The target is a bacterial carrier domain-containing protein, of which the sequence here may be a single domain. Its binding site is a largely helical surface with adjoining loops, and the binder is an antibody Fv with a heavy chain (HC) and a light chain (LC).

Target sequence: MDEATIRKNLKRWILDHSKVAVRGDLQDDTPILEQGILSSLDIVEFVLYIESLRGEEVDTDAIEPEVFTSVETLWKGFFEPLRKSA

Starting binder: VH: EVQLVESGGGLVQPGRSLRLSCTASGFSVEFAHVSWVRQAPGKGLEWVAEIIQVKGEVHTEYAESVKGRFTISRDDSKSIVYLQMNSLRTEDTALYYCTRLGFSFGSKGYKLNYIMDVWGKGTTVTVSS VL: DIQMTQSPSSVSASVGDRVTITCRASQSDVSYVNWYQQKPGKAPKLLIYATSRLASGVPSRFSGSGSGTDFTLTISSLQPEDFASYFCQQGRSSPYTFGGGTKVEME

Computed backbone of the complex, before any changes:
């Protein structure tokens, strides 16, 4: 699955699970927690979805708190390293 | 820059009321998880109250020692979190910190670990006759 | 409520010493412990989160370990800026209870 598809899938999941109306397009740098688009209660389910996109489990010991800031940080934290190691 | 600044502390008599303010900058309080933590002179830290918005609803929790006497609230337009303290007692004497809670995952499992990642400098409340 | 019992309450040490602080939870379901450093006249600062992970900018001489009910903060070689009070805290659920603190002071 290429980068553009992964970023699109992340945005779709976020929008489907948001309890706040998001006006306009979700940008890659939109701060999803700070703007209330997702809350901390959504994060466990989101990590499970991210594992499905990765095709492998997430190492929870390696998760930095800031990784959930935006689609950009999610890409860099969960997906970019897989491409370099492959 | 993310900052929290407390104000409103002072000297009050037992049984009186006082309202603390926590002014936030660099982030929105509307969707932040904010708490108050206090430290009595020469003592340790005690979590007091928290406020968070979950699924469009405001949720608050209180330590048992203050429940029914203290009320946490916020004014999103001013970026302020308040702690209304009623029926004050001498044991409420402390330095009161405003904090923002973040979260992390731990070593195993999919469990959140809440951390106080931003602290204000505190405001002093003294309750004495 | 989960009680966090921290020991020792104080320790006298010299620069270069290894310092070990322990924290015991009253319940085994805490999963993780956070550690805060507080210098005199200052607010606490996050030092270690989720038992063993260093907060940003924290030197590698600090380490944390533990599981179940027993958790440890270690300073491998004490530096002058490390004389402070240290608090453990459970972050599982409110009330997010703190240990009683350990004051690390110059011998």
């Amino acid at each position: 699955m290429d980068e553009a598809t992964i970023r699109k899938n992340l945005k779709r999941w976020i929008l489907d699970h948001s309890k706040v109306a998001v006006r306009g397009d979700l940008q890659d740098d939109t701060p999803i927690l700070e703007q209330g688009i997702l809350s901390s209660l959504d994060i466990v389910e989101f990590v499970l979805y991210i594992e499905s996109l990765r095709g492998e489990e997430v190492d929870t010991d390696a998760i930095e708190p800031e990784v959930f800031t935006s689609v950009e940080t999610l890409w860099k934290g969960f997906f970019e390293p897989l491409r370099k190691s492959a | 820059e993310v900052q929290l600044v407390e104000s409103g502390g002072g000297l009050v008599q037992p049984g009186r009321s006082l309202r603390l303010s926590c002014t936030a900058s660099g982030f929105s309080v509307e969707f932040a998880h904010v708490s108050w933590v206090r430290q009595a002179p020469g003592k340790g830290l005690e979590w007091v109250a928290e406020i968070i918005q979950v699924k469009g609803e405001v949720h608050t929790e209180y330590a048992e020692s203050v429940k029914g006497r203290f009320t946490i609230s916020r004014d999103d337009s001013k970026s302020i979190v308040y702690l209304q303290m009623n029926s004050l007692r001498t044991e409420d004497t402390a330095l009161y910190y405003c904090t923002r809670l973040g979260f992390s995952f731990g070593s195993k499992g999919y469990k959140l670990n809440y951390i106080m990642d931003v602290w204000g400098k505190g405001t002093t409340v003294t309750v004495s006759s | 409520d989960i009680q966090m019992t921290q020991s020792p309450s104080s320790v006298s040490a010299s620069v270069g010493d290894r310092v070990t602080i322990t924290c015991r939870a009253s319940q085994s379901d805490v999963s993780y412990v956070n550690w805060y450093q507080q210098k005199p006249g200052k607010a606490p600062k996050l030092l270690i989160y989720a038992t063993s992970r260093l907060a940003s900018g924290v030197p590698s001489r600090f380490s944390g370990s533990g599981s179940g009910t027993d958790f440890t903060l270690t300073i491998s070689s004490l530096q002058p800026e490390d004389f402070a009070s240290y608090f453990c805290q459970q972050g599982r659920s409110s009330p997010y209870t703190f240990g009683g603190g350990t004051k690390v002071e110059m011998e």

All complexes are modeled, and the binding outcomes drawn from them are predictions, not measurements. Numbering runs sequentially along each chain and follows no antibody scheme. Binder residues carry the prefix HC or LC, and residues without a prefix belong to the target. Each mutant is built on and compared with the baseline, the best design up to that point.

The first mutant is LC R53->Y, in CDR-L2. The arginine hydrogen-bonds to the backbone of target T60, D61 and I63, and it also rests against D61 and forms a salt bridge with it. With this swap, binding is expected to decrease relative to the starting design, which remains the baseline. The tyrosine cannot be placed reliably, so its contacts are unknown. Losing a positive, hydrogen-bonding group beside an acidic loop is a plausible cost.

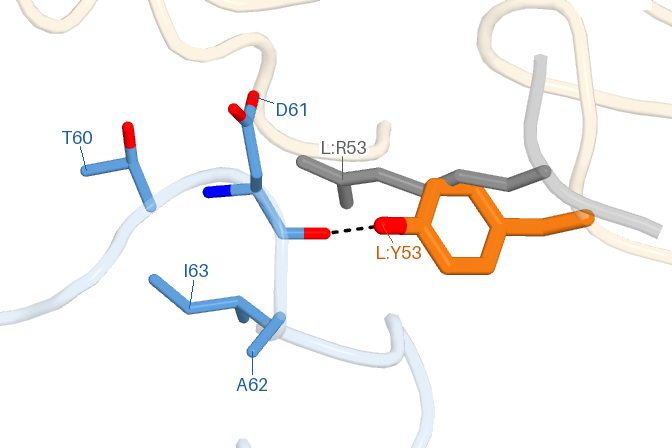
LC R53->Y with target T60, D61, A62 and I63, showing the old side chain in gray, the new one in orange and target residues in blue. Here and below, any dashes link polar atoms that lie close in one sampled model; some don't hold up in repeat predictions, and the text doesn't count them.

HC V54->H replaces a CDR-H2 valine that lies against target L41. The predicted verdict is a large gain, and the mutant becomes the baseline. Histidine keeps the L41 contact and adds a hydrogen bond to S39. Its ring probably suits this spot because it offers both a flat face for the leucine and a polar nitrogen for the serine.

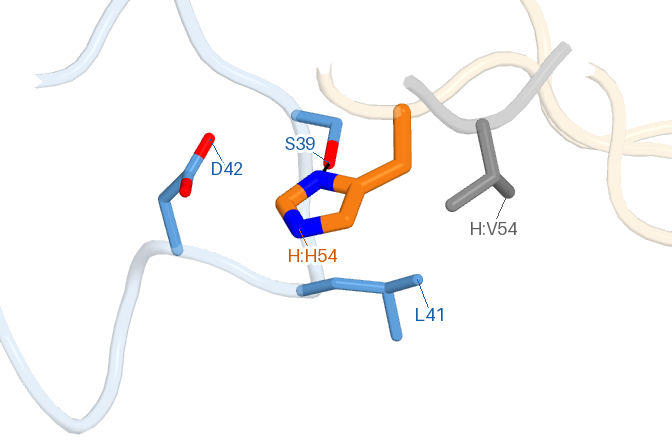
HC V54->H with target S39, L41 and D42.

HC S28->N alters a CDR-H1 serine that only grazes target E34. Modeled binding after the swap is on par with that of the baseline, and the serine stays. Asparagine makes the same marginal contact, suggesting that this peripheral position does little to distinguish two small polar residues.

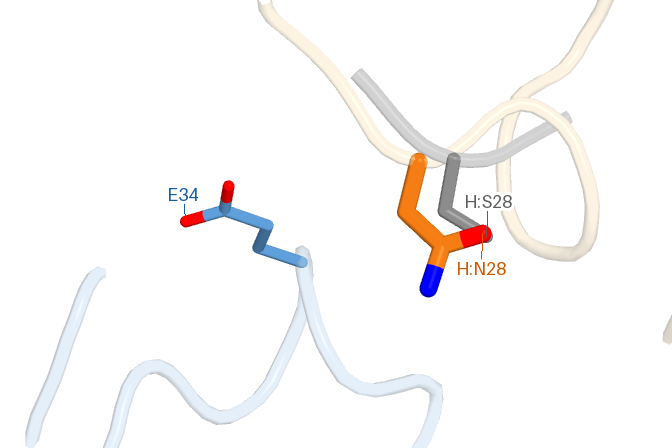
HC S28->N with target E34.

HC H54->K exchanges the histidine that bonds to S39 and leans on L41. Binding is expected to fall sharply relative to the baseline, so the histidine is retained. No dependable arrangement emerges for the lysine. A flexible, charged chain may be a poor partner for L41, which both valine and histidine meet with more compact side chains.

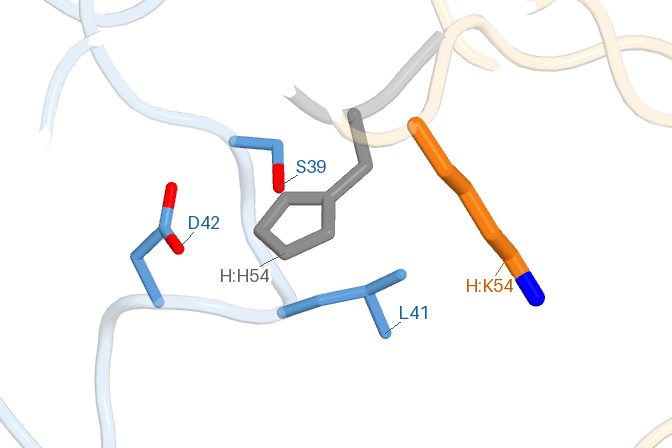
HC H54->K with target S39, L41 and D42.

HC Y110->Q changes a CDR-H3 tyrosine that lies across target V47, L48, E51 and T60 and hydrogen-bonds to E51. The computed verdict is a loss, and the swap is dropped. Glutamine merely brushes V44. Elsewhere, HC F103 gains contact with P65 while HC F105 loses contact with V44. Although glutamine can form hydrogen bonds, it apparently lacks the reach and broad surface needed to cover this part of the helix.

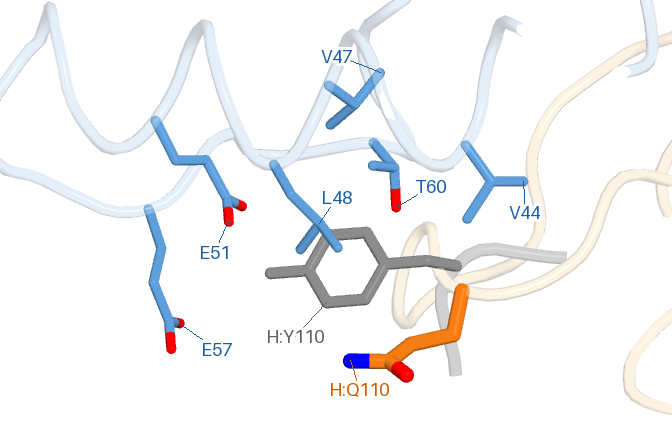
HC Y110->Q with target V44, V47, L48, E51, E57 and T60.

HC G102->T + HC K111->H changes two CDR-H3 residues, neither of which touches the target consistently. Predicted binding after the pair is far better than that of the baseline, and both swaps are carried forward. The threonine still has no stable contact, and the histidine only skims V44. Nearby, HC Y114 gains a hydrogen bond to S40, while the backbone of HC G106 loses its bond to T60. These contacts do not readily explain so large an effect. A change in the loop's preferred shape is possible, but neither swap can be credited alone.

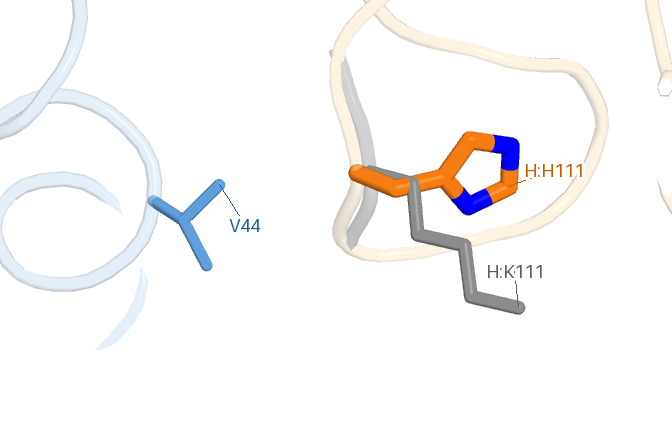
HC K111->H with target V44.

HC F103->A acts on a CDR-H3 phenylalanine seated among target L33, S40, I43 and F68. With alanine in its place, binding is expected to decrease steeply, and the baseline stands. The modeled placement is too uncertain to assign new contacts. A methyl group probably leaves empty much of the mainly hydrophobic space that the ring fills.

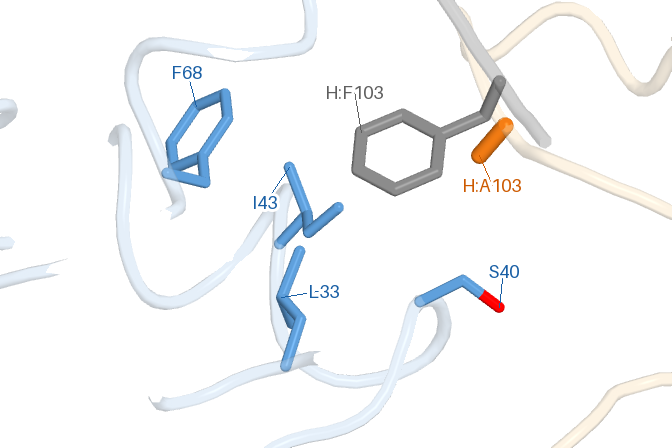
HC F103->A with target L33, S40, I43 and F68.

HC S107->N replaces a CDR-H3 serine that, in the current baseline, has only slight contact with D61. The predicted verdict is neutral, and the swap is not adopted. Asparagine hydrogen-bonds to the backbone of V58, and its own backbone pairs with that of T60, but HC F105 loses contact with F68. The changes may offset each other, or the new bonds may be worth little more than the bonds to water that they replace.

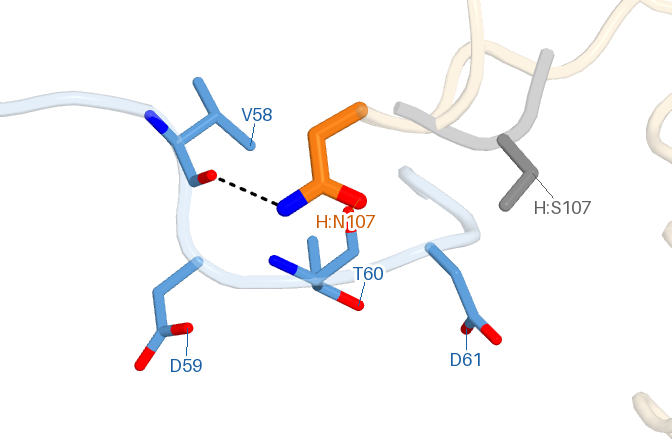
HC S107->N with target V58, D59, T60 and D61, with the old binder superimposed on the new pose.

HC Y110->E returns to the tyrosine that spans V47, L48, E51 and T60 and bonds to E51. Computed binding after the swap is worse than that of the baseline, which is kept. Glutamate makes only a glancing contact with V44, and HC F103 picks up P65. Repulsion from E51 could contribute, but uncharged glutamine also fares worse, so the loss of the tyrosine's contacts is the simpler explanation.

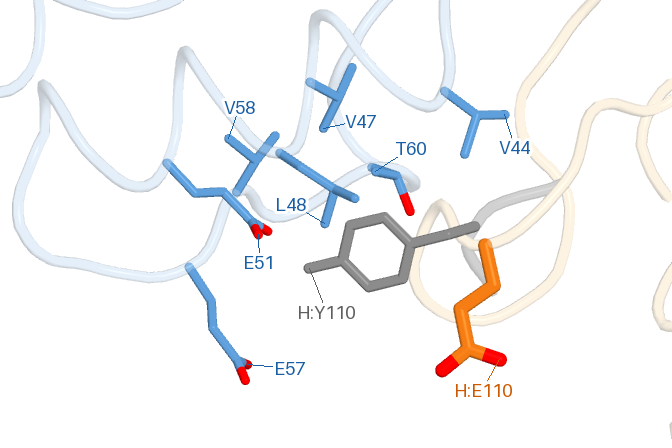
HC Y110->E with target V44, V47, L48, E51, E57, V58 and T60.

LC R53->K exchanges the CDR-L2 arginine, which now hydrogen-bonds to the backbone of D61 and forms a salt bridge with E64. Binding is expected to decrease relative to the baseline, and the arginine stays. Lysine makes both of the same interactions, and HC F103 adds a contact with P65, so the contacts do not account for the decline. Arginine's flat guanidinium group may offer better bonding geometry, since positive charge alone appears insufficient.

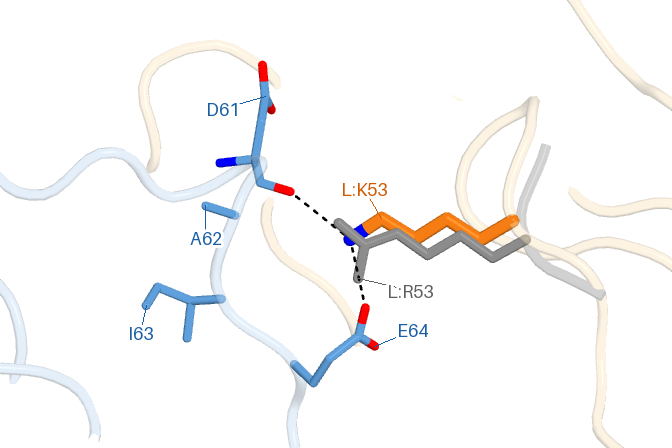
LC R53->K with target D61, A62, I63 and E64.

HC Y110->F + HC Y114->F converts two CDR-H3 tyrosines to phenylalanine. The first covers V47, L48, E51 and T60 and hydrogen-bonds to E51, while the second hydrogen-bonds to S40. The modeled verdict is a loss, and neither swap is kept. HC F110 retains only the L48 contact, HC F114 lightly touches S40 and L41, and HC I52 comes to rest against L41. Both hydrogen bonds disappear, which suggests that at least one hydroxyl helps to seat its ring, although the cost cannot be divided between the swaps.

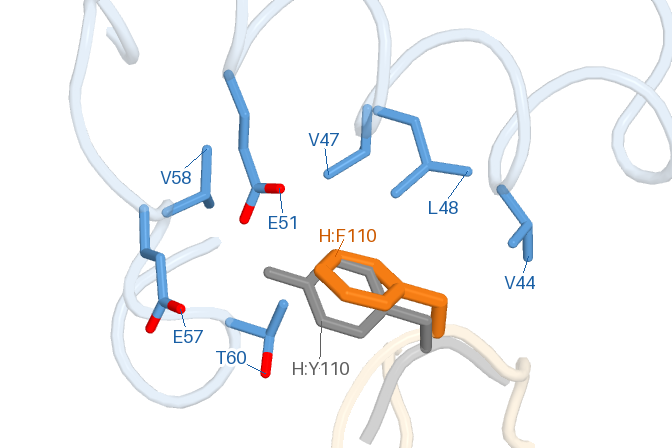
HC Y110->F with target V44, V47, L48, E51, E57, V58 and T60.

HC F105->T + LC R53->Y alters both chains. The CDR-H3 phenylalanine contacts I43, V44, V47, T60, I63 and F68, and the arginine engages E64 and the backbone of D61. Predicted binding after the pair is far worse than that of the baseline, and the mutant is set aside. Threonine keeps I63 and F68 and forms a backbone-to-backbone hydrogen bond with I63, while the tyrosine simply lies against A62. Reduced hydrophobic coverage and the missing salt bridge may both contribute. The LC swap is unfavorable alone in the starting design, but the HC swap is not isolated.

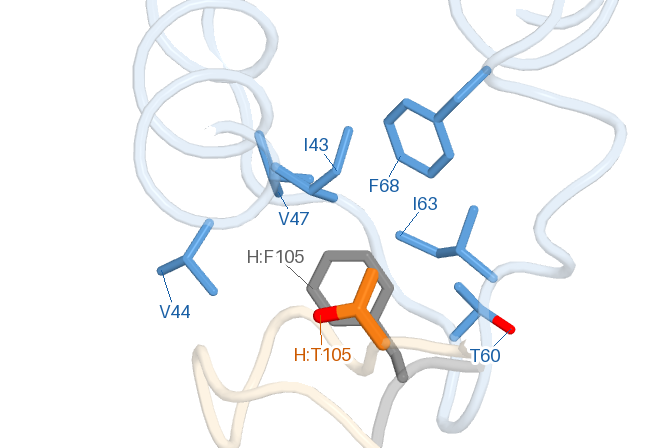
HC F105->T with target I43, V44, V47, T60, I63 and F68.

HC Y110->N puts asparagine in place of the tyrosine that bonds to E51 and also touches V47, L48 and T60. Binding is expected to weaken, leaving the baseline unchanged. Asparagine scarcely reaches V44 and makes none of the former contacts. As with glutamine, an amide seems unable to stand in for the long aromatic side chain.

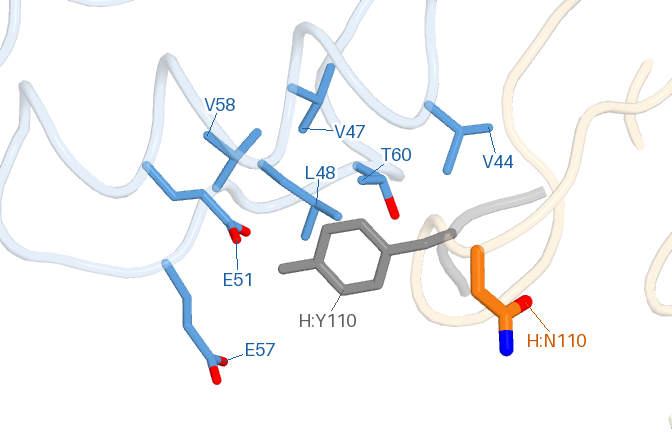
HC Y110->N with target V44, V47, L48, E51, E57, V58 and T60.

HC G109->D + HC Y114->W replaces a CDR-H3 glycine whose backbone bonds to T60 and the tyrosine that bonds to S40. The computed verdict is neutral, so the baseline is retained. Aspartate has no persistent target contact, and tryptophan lies against S40 without the hydrogen bond. In addition, HC F103 meets P65 and HC S107 settles against D61. The added packing may compensate for the lost bonds, and the S40 hydrogen bond appears dispensable in this combination.

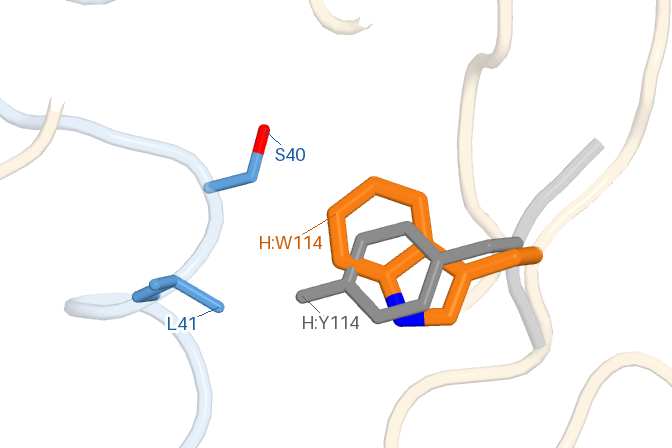
HC Y114->W with target S40 and L41.

HC Y110->V introduces a branched hydrophobic residue where tyrosine contacts V47, L48, E51 and T60. Modeled binding after the swap is worse than that of the baseline, and the tyrosine remains. Like the polar replacements, valine only grazes V44. Hydrophobic character alone seems inadequate, probably because a short side chain cannot reach L48 and E51.

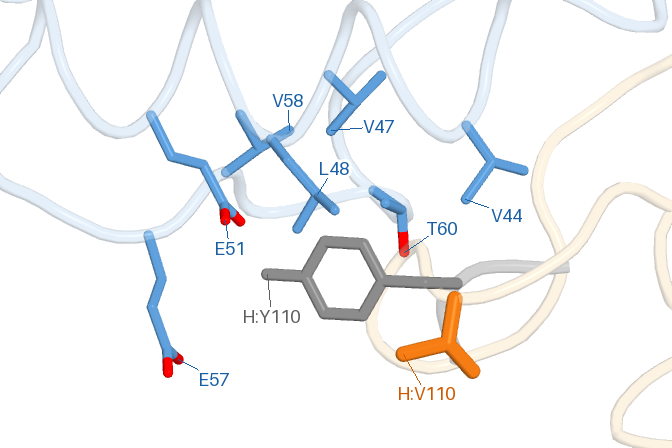
HC Y110->V with target V44, V47, L48, E51, E57, V58 and T60.

LC S31->Y changes a CDR-L1 serine that has no consistent contact with the target. With this swap, binding is expected to increase, and the mutant becomes the baseline. The tyrosine has no stable target contact either, so direct interactions do not explain the gain. An indirect effect on neighboring loops is possible but unproven.

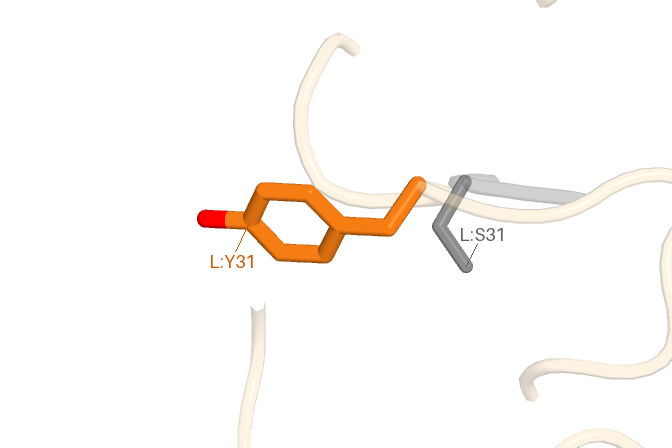
LC S31->Y, with no target residue near enough to be drawn.

The best design of the series carries HC V54->H + HC G102->T + HC K111->H + LC S31->Y. It is predicted to bind far better than the starting design, and its interface is modeled with confidence.

Final binder: VH: EVQLVESGGGLVQPGRSLRLSCTASGFSVEFAHVSWVRQAPGKGLEWVAEIIQHKGEVHTEYAESVKGRFTISRDDSKSIVYLQMNSLRTEDTALYYCTRLTFSFGSKGYHLNYIMDVWGKGTTVTVSS VL: DIQMTQSPSSVSASVGDRVTITCRASQSDVYYVNWYQQKPGKAPKLLIYATSRLASGVPSRFSGSGSGTDFTLTISSLQPEDFASYFCQQGRSSPYTFGGGTKVEME

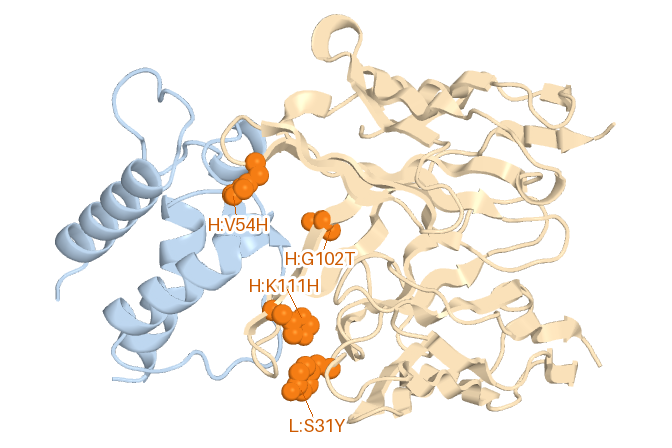
The whole final complex, with the target in pale blue, the binder in pale orange and the side chains that differ from the start as orange spheres.

For this target, the predictions favor a CDR-H3 that covers the hydrophobic helical surface with large side chains. In the final model, HC F103 sits among L33, S40, I43 and F68, HC F105 covers V44, V47, I63 and F68, and HC L112 lies against S40, I43 and V44. HC Y110 reaches L48 and hydrogen-bonds to E51, and tyrosine outranks every single swap examined there.

Around this core, the predictions favor polar groups that fit their partners in shape as well as charge. HC H54 combines contact with L41 and a hydrogen bond to S39, and LC R53 engages E64 and the backbone of A62. HC K55 and HC K108 form salt bridges with D42 and D61, respectively, and LC Y32 hydrogen-bonds to D61, although no mutant tests these three residues. Beside S40, HC Y114 can give way to tryptophan in the one pairing examined. HC T102 with HC H111, and separately LC Y31, are favored despite little or no direct contact.

The predictions argue against trimming HC F103 to alanine, replacing HC Y110 with a smaller nonaromatic residue, putting lysine at HC position 54, or exchanging LC R53 for lysine or tyrosine. They also disfavor removing the hydroxyls of HC Y110 and HC Y114 together, and they suggest caution in shrinking HC F105, for which the evidence comes only from a double mutant.